The target is a putative toxin-antitoxin system toxin component of the PIN family, from an Acidobacteriota bacterium.

Target sequence: MRRVTFDTNVFISALNFGGNPKRLLDMAVAREVEVAISDPIIAEIERVLRVKFKWQADEVADTLKLISSFTQRVEPKQTLDVVKSDPDDNRIVECAVESGSEAIVTHDKDLLRMKEYQGIRVVKVLDFLREGPERGR

Starting minibinder sequence: MLSEREIILIQQMLIFYLFNKGLLNKEETFKLLKEFREEYKKIEYEIYDKIEKLYEKNFGISIEDVYGDLI

Folding the sequences together gives this model.
């Protein structure tokens, strides 16, 4: 089974807008892909849903519980500074490195500009979906 | 004849287009999209694929790029 890390914005787009991000989230729920997550990513999801999208506290809590039920939590040991423009992007890379993720899936152009880090590919949601479940393993 | 789900999705795509053209700011965009948040998540992937492809072809705009700019 392929292991990946989602950028926060993949969770946010799936939860608010549906579409291909939700298709990918549904694959993770079905255990068709293994998604690594870390406490900084969970905290950012909480903050964005509450502050930007004005979700109610109980909705956020239920959603974080659901996310925890199908993701694999890791605790990154390294502090990286590979993305200068946004410190939160470094938290995504740290999670991917610690988990041994084959890819980071993101909408963020600054992360996508990296193309890869230490053999970890940086790809858009649609590009990942087009690869299929057998790619990389 | 357009189904209710197609109408809701076309509305979502129009809101994204207006944001992309600078006619809506982020706050205005989130407020409009909030109204049908649960409905967007119920739309079948087949319908999404159809409508997203038409939108991107006709307007030359990637929906995923809009997500990146908006979020």
């Amino acid at each position: 089974m392929r292991r990946v890390t989602f950028d926060t914005n993949v969770f946010i787009s799936a939860l608010n807008f549906g579409g291909n991000p939700k298709r990918l989230l549904d694959m993770a729920v079905a255990r068709e892909v293994e998604v690594a997550i870390s406490d900084p990513i969970i905290a950012e999801i909480e903050r964005v849903l509450r502050v930007k999208f004005k979700w109610q506290a109980d909705e956020v809590a239920d959603t974080l519980k659901l996310i925890s039920s199908f993701t694999q939590r890791v605790e990154p040991k390294q502090t990286l500074d590979v993305v200068k423009s946004d410190p939160d992007d470094n938290r995504i890379v740290e999670c991917a490195v610690e988990s041994g993720s084959e890819a980071i899936v993101t909408h963020d152009k600054d992360l996508l500009r990296m193309k890869e880090y230490q053999g970890i590919r940086v790809v858009k949601v649609l590009d990942f979906l087009r690869e299929g479940p057998e790619r990389g393993r | 004849m357009l189904s209710e789900r197609e109408i809701i999705l076309i509305q979502q795509m129009l809101i994204f287009y207006l944001f992309n053209k600078g006619l809506l700011n982020k706050e205005e965009t989130f407020k409009l999209l909030k109204e049908f948040r649960e409905e967007y998540k119920k739309i079948e992937y087949e319908i999404y694929d159809k409508i997203e492809k038409l939108y991107e072809k006709n307007f030359g705009i990637s929906i995923e790029d809009v997500y990146g700019d908006l979020i």

All structures here are predicted, and the binding outcomes are computed from them rather than measured.

## Variant 1

M13→F + K41→L raises the binder's predicted affinity relative to the starting design. L41 gives up lysine's hydrogen bond to the backbone of target L15 but still rests against L15 and K22, where an uncharged side chain may be better suited. Position 13 has no lasting target contact in either form, though its contribution cannot be separated. This variant becomes the reference, on which substitutions are made until it is bettered.

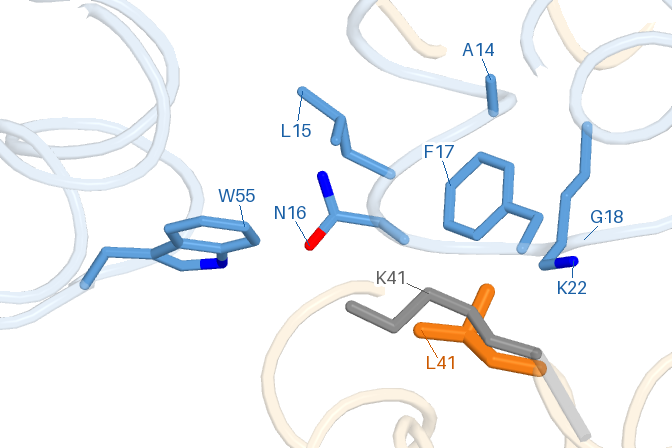
K41→L near target L15 and K22, with the old side chain gray, the new one orange and target residues blue. Only one of the repeated predictions is pictured each time, with dashes for its possible hydrogen bonds; only those that persist from model to model count as bonds in the text.

## Variant 2

With K34→V + R37→M + S62→H + I71→V, the binder is predicted to bind much more weakly. M37 still meets target N16 but loses arginine's contact with W55 and its salt bridge to E59, plausibly a major cost. V71 loses target S13 and the backbone hydrogen bond to K52, while the slight contacts at binder positions 34 and 62 disappear.

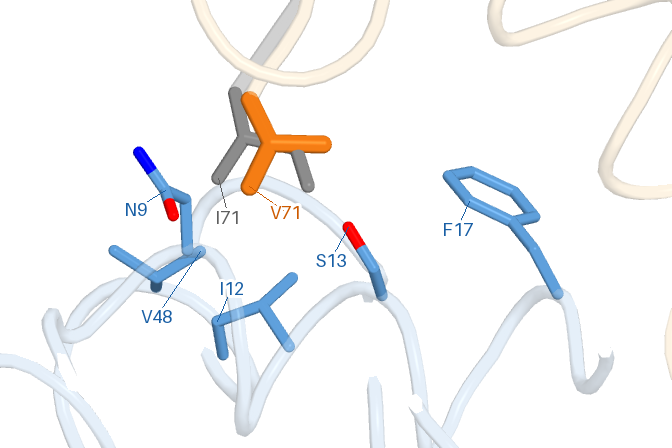
I71→V beside target N9, I12, S13 and F17.

## Variant 3

F30→Y + L41→A + D49→S + E64→D is predicted to be harmful. Y30 keeps the same partners, but the smaller replacements lose reach. A41 only grazes the target, and S49 cannot form a salt bridge with target R23. D64 hydrogen-bonds to the backbone of target L126 in place of glutamate's contacts with H107, K124 and V125.

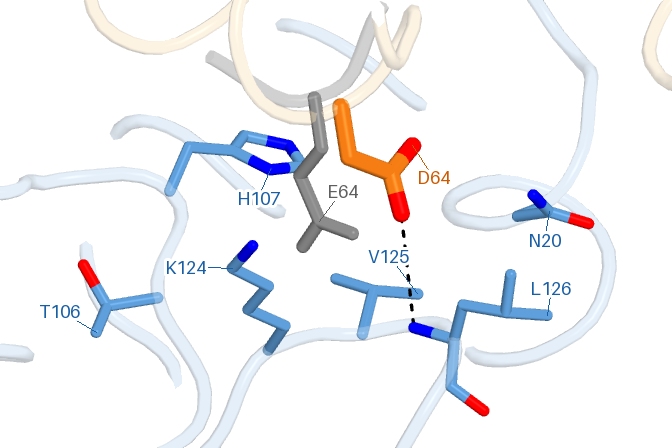
E64→D near target H107, K124, V125 and L126.

## Variant 4

Predicted affinity falls sharply with F16→L + E46→Y + Y67→R + I71→W, and the complex cannot be modelled reliably. In the reference, binder F16, Y67 and I71 all touch target F17, and Y67 also lies against S13, P21 and H107. Added charge and bulk may disrupt this largely nonpolar cluster.

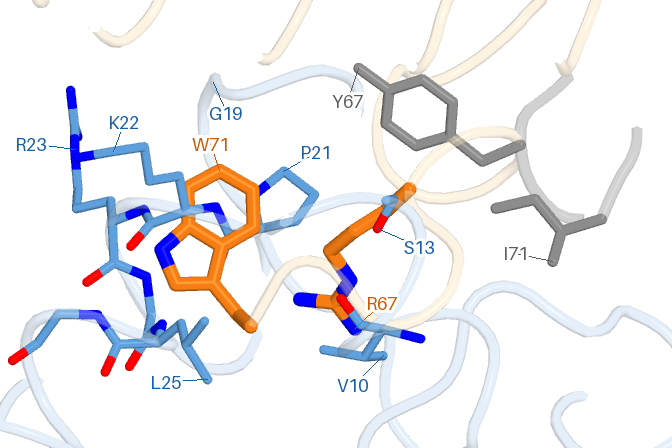
I71→W and Y67→R overlaid on the reference pose, near target S13, P21 and R23.

## Variant 5

R37→F + E64→D is predicted to bind far more weakly. F37 turns to target F17 and F53, abandoning N16, W55 and E59. D64 still touches target H107 but no longer hydrogen-bonds to it. The new aromatic contacts apparently do not make up for the lost polar ones.

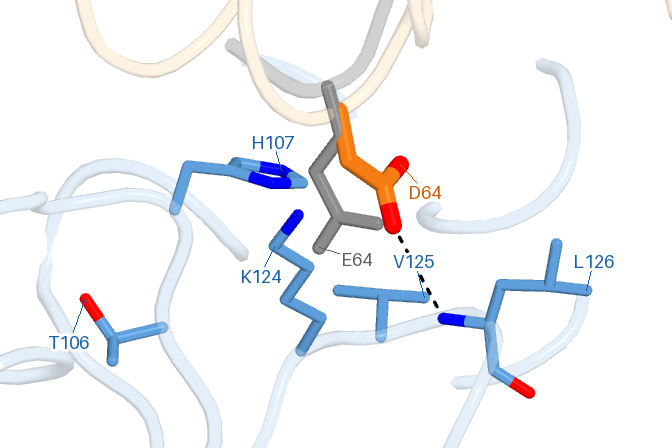
E64→D among target T106, H107, K124, V125 and L126.

## Variant 6

D49→Q + I71→V is predicted to be harmless, though it brings no gain and is not kept. Q49 loses the salt bridge to target R23, suggesting that this pairing is dispensable. V71 retains target N9, I12 and F17 and adds F53, so valine here is unlikely to explain variant 2 by itself.

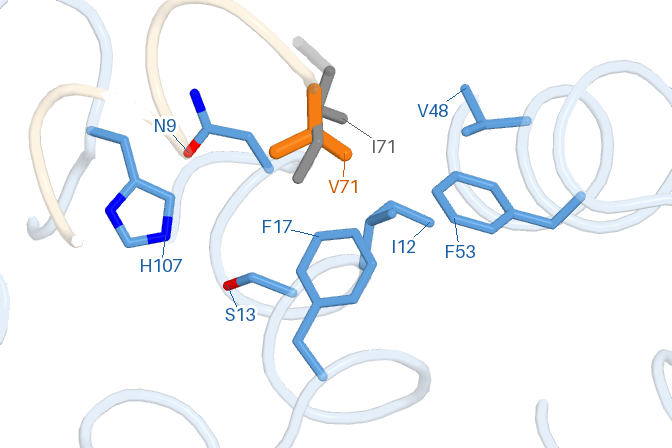
I71→V with target N9, I12, F17 and F53.

## Variant 7

R37→F + L41→F + Y45→K + E64→D is predicted to be very harmful and yields no dependable pose. Beyond repeating the substitutions of variant 5, it replaces a tyrosine that hydrogen-bonds to target K22 and D26. Lysine there may be repelled by target K22 and R23.

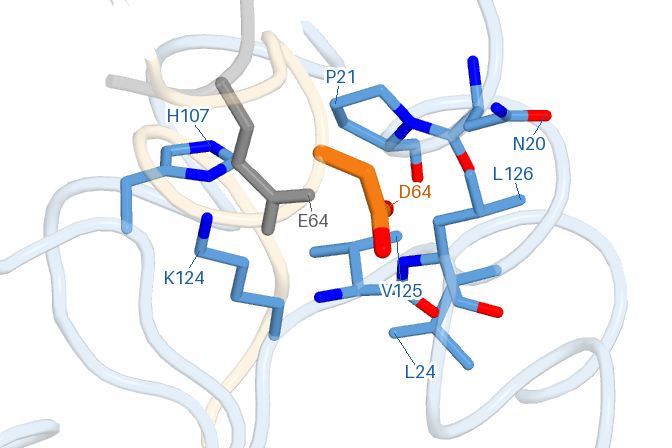
E64→D superimposed on the reference pose, near target H107, K124 and V125.

## Variant 8

For R37→W + D65→W, predicted affinity is much lower, and the binder's placement is uncertain. Both original residues form salt bridges, R37 with target E59 and D65 with target K124. Bulky, neutral tryptophan can supply neither, which may explain the decline.

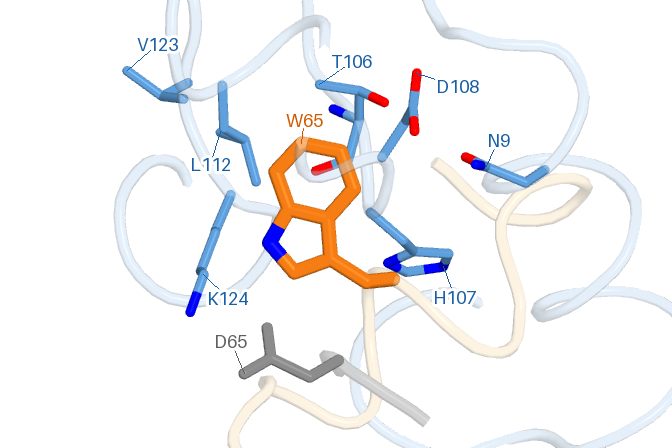
D65→W overlaid on the reference pose, near target H107, D108 and K124.

## Variant 9

F16→V + R37→N + Y45→D + E46→S is predicted to weaken binding greatly, leaving no trustworthy model of the complex. The substitutions remove aromatic rings from beside target F17 and R23, along with the charge that pairs with target E59. No single loss can be assigned the blame.

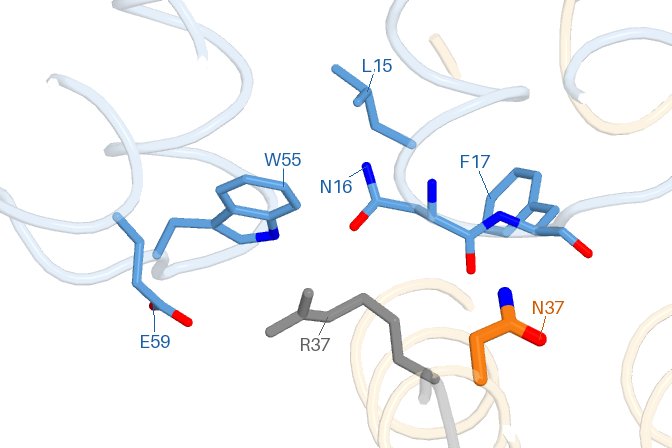
R37→N superimposed on the reference pose, near target N16, W55 and E59.

## Variant 10

Q12→M + R37→N gives far lower predicted affinity. Methionine cannot reproduce glutamine's hydrogen bond to the backbone of target F17 and only brushes that residue. N37 just reaches target N16 and misses W55 and E59, suggesting that polarity cannot stand in for arginine's length and charge.

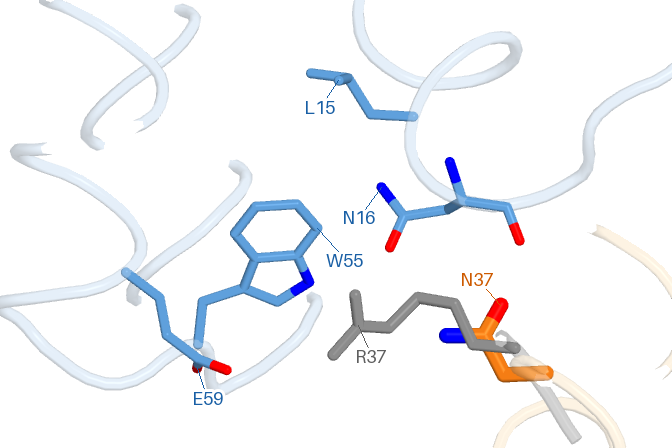
R37→N with target L15, N16, W55 and E59.

## Variant 11

The binder carrying Q12→W + F16→V + F30→H + L41→I is predicted to bind much more weakly. W12 touches target F17 without the hydrogen bond, V16 falls away from F17, H30 loses target K52 and I41 loses target L15. Binder R37, although unchanged, also loses its salt bridge, so the disruption seems to extend beyond the substituted sites.

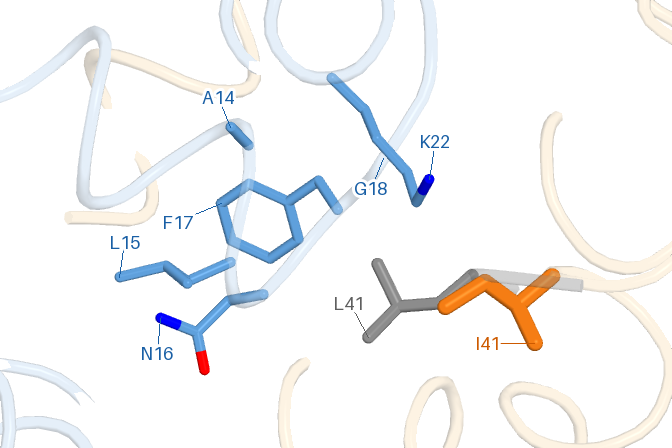
L41→I near target L15, G18 and K22.

## Variant 12

G68→D + I71→L lowers predicted affinity. L71 keeps isoleucine's contacts and adds target F53, while D68 gains a salt bridge with target K109. However, D68 also sits close to the like-charged target D108, and binder E64 loses contact with target K124. These costs may outweigh the additions.

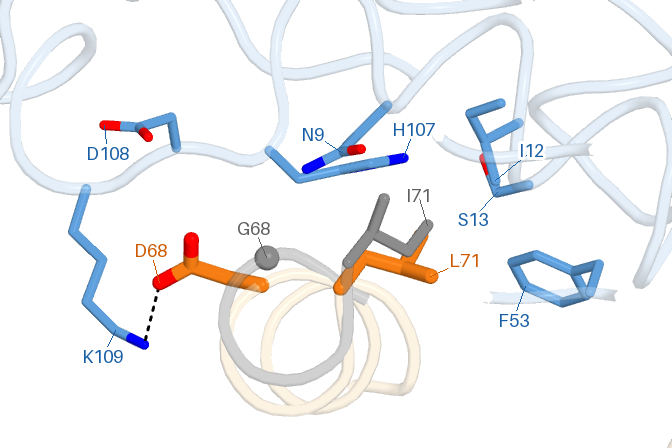
I71→L and G68→D near target I12, F53, D108 and K109.

## Variant 13

L33→S + K34→E is predicted to be harmful. S33 still touches target F17 but offers its ring less nonpolar surface, and E34 loses lysine's slight contact with target F53 and K54. Binder Q12 and I71 also lose their hydrogen bonds, consistent with a looser fit around target F17.

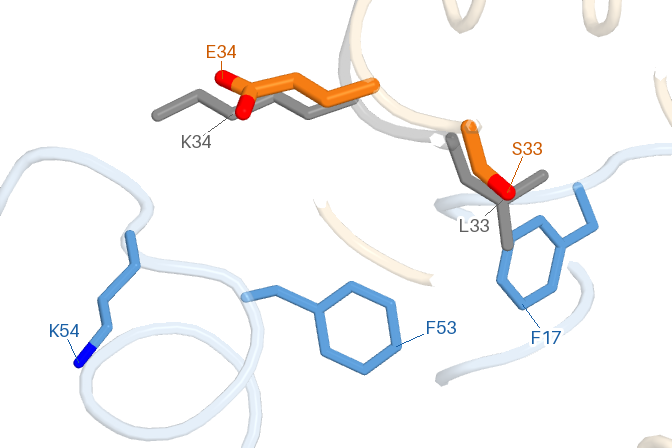
L33→S and K34→E beside target F17, F53 and K54.

## Variant 14

With N25→T + F30→I + K34→N + F36→K, the binder is predicted to bind more tightly. N34 turns a glancing contact into a hydrogen bond with the backbone of target F53, and I30 preserves the packing against K52 and F53. Positions 25 and 36 have no persistent target contact before or after. The new bond is a plausible source of the gain, although it is not isolated. All four substitutions enter the new reference.

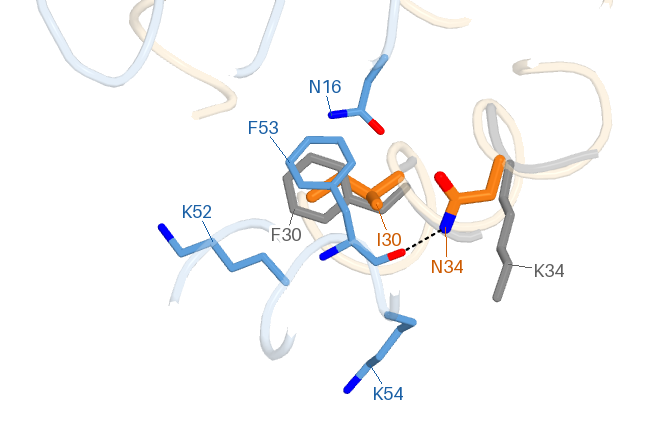
F30→I and K34→N beside target K52, F53 and K54.

## Variant 15

L33→I + Y48→H leaves predicted affinity essentially unchanged, and the reference stands. I33 maintains nonpolar contact with target F17. Like tyrosine, H48 hydrogen-bonds to the F17 backbone and lies against target G18 and G19. Binder D49 loses its salt bridge, again without evident net cost.

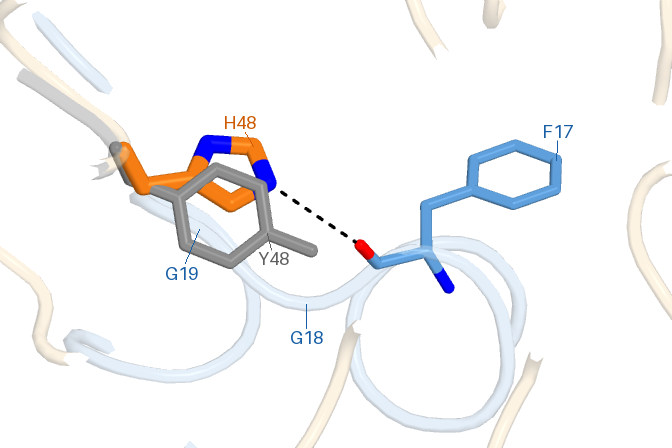
Y48→H beside target F17, G18 and G19.

## Variant 16

N34→K + R37→F is predicted to be severely harmful, with no reliable binding pose. It removes both the asparagine that bonds to the backbone of target F53 and the arginine that engages N16, W55 and E59. Since earlier references accommodate K34, losing R37 is the likelier main cause.

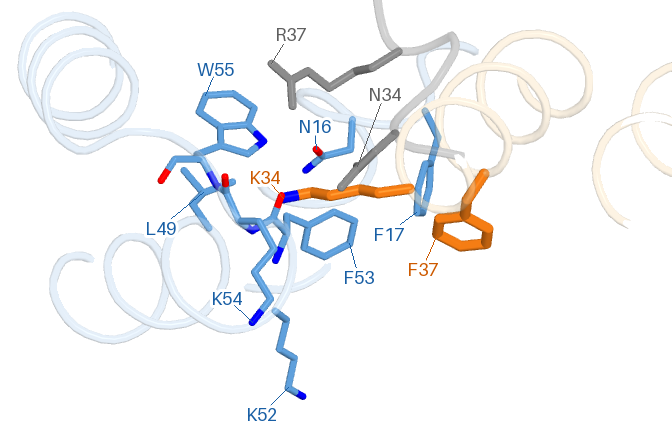
R37→F and N34→K overlaid on the reference pose, near target N16, F53 and W55.

## The resulting design

The best design is variant 14, which carries M13→F + N25→T + F30→I + K34→N + F36→K + K41→L. Its interface is modelled with confidence, and its predicted affinity is far higher than that of the starting design.

Final sequence: MLSEREIILIQQFLIFYLFNKGLLTKEETIKLLNEKREEYLKIEYEIYDKIEKLYEKNFGISIEDVYGDLI

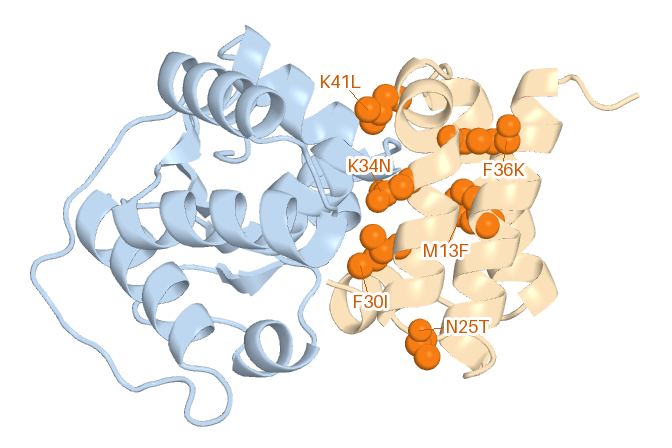
The final complex, with the target pale blue, the binder pale orange and side chains that differ from the start as orange spheres.

## What the predictions favor

The interface centres on target F17. The predictions favor surrounding it with nonpolar or aromatic binder side chains at positions 16, 33, 67, 70 and 71, while Q12 and tyrosine or histidine at 48 hydrogen-bond to its backbone. Isoleucine at 33 and valine at 71 appear tolerable.

The most consistent preference is for arginine at binder position 37, facing target N16, W55 and E59. Every variant replacing it has much lower predicted affinity, although each carries other substitutions too. Along the same helix, the favored combination is I30 and N34 at target F53, with L41 against target L15 and K22. Binder Y45 supplies a ring and hydroxyl near target K22, R23 and D26. Position 64 seems to need glutamate's reach toward target H107 and V125, with binder D65 pairing with target K124, whereas the salt bridge from binder D49 appears optional.

The predictions argue against replacing R37, shortening E64, stripping nonpolar surface or backbone hydrogen bonds from around target F17, and adding an acidic side chain beside target D108.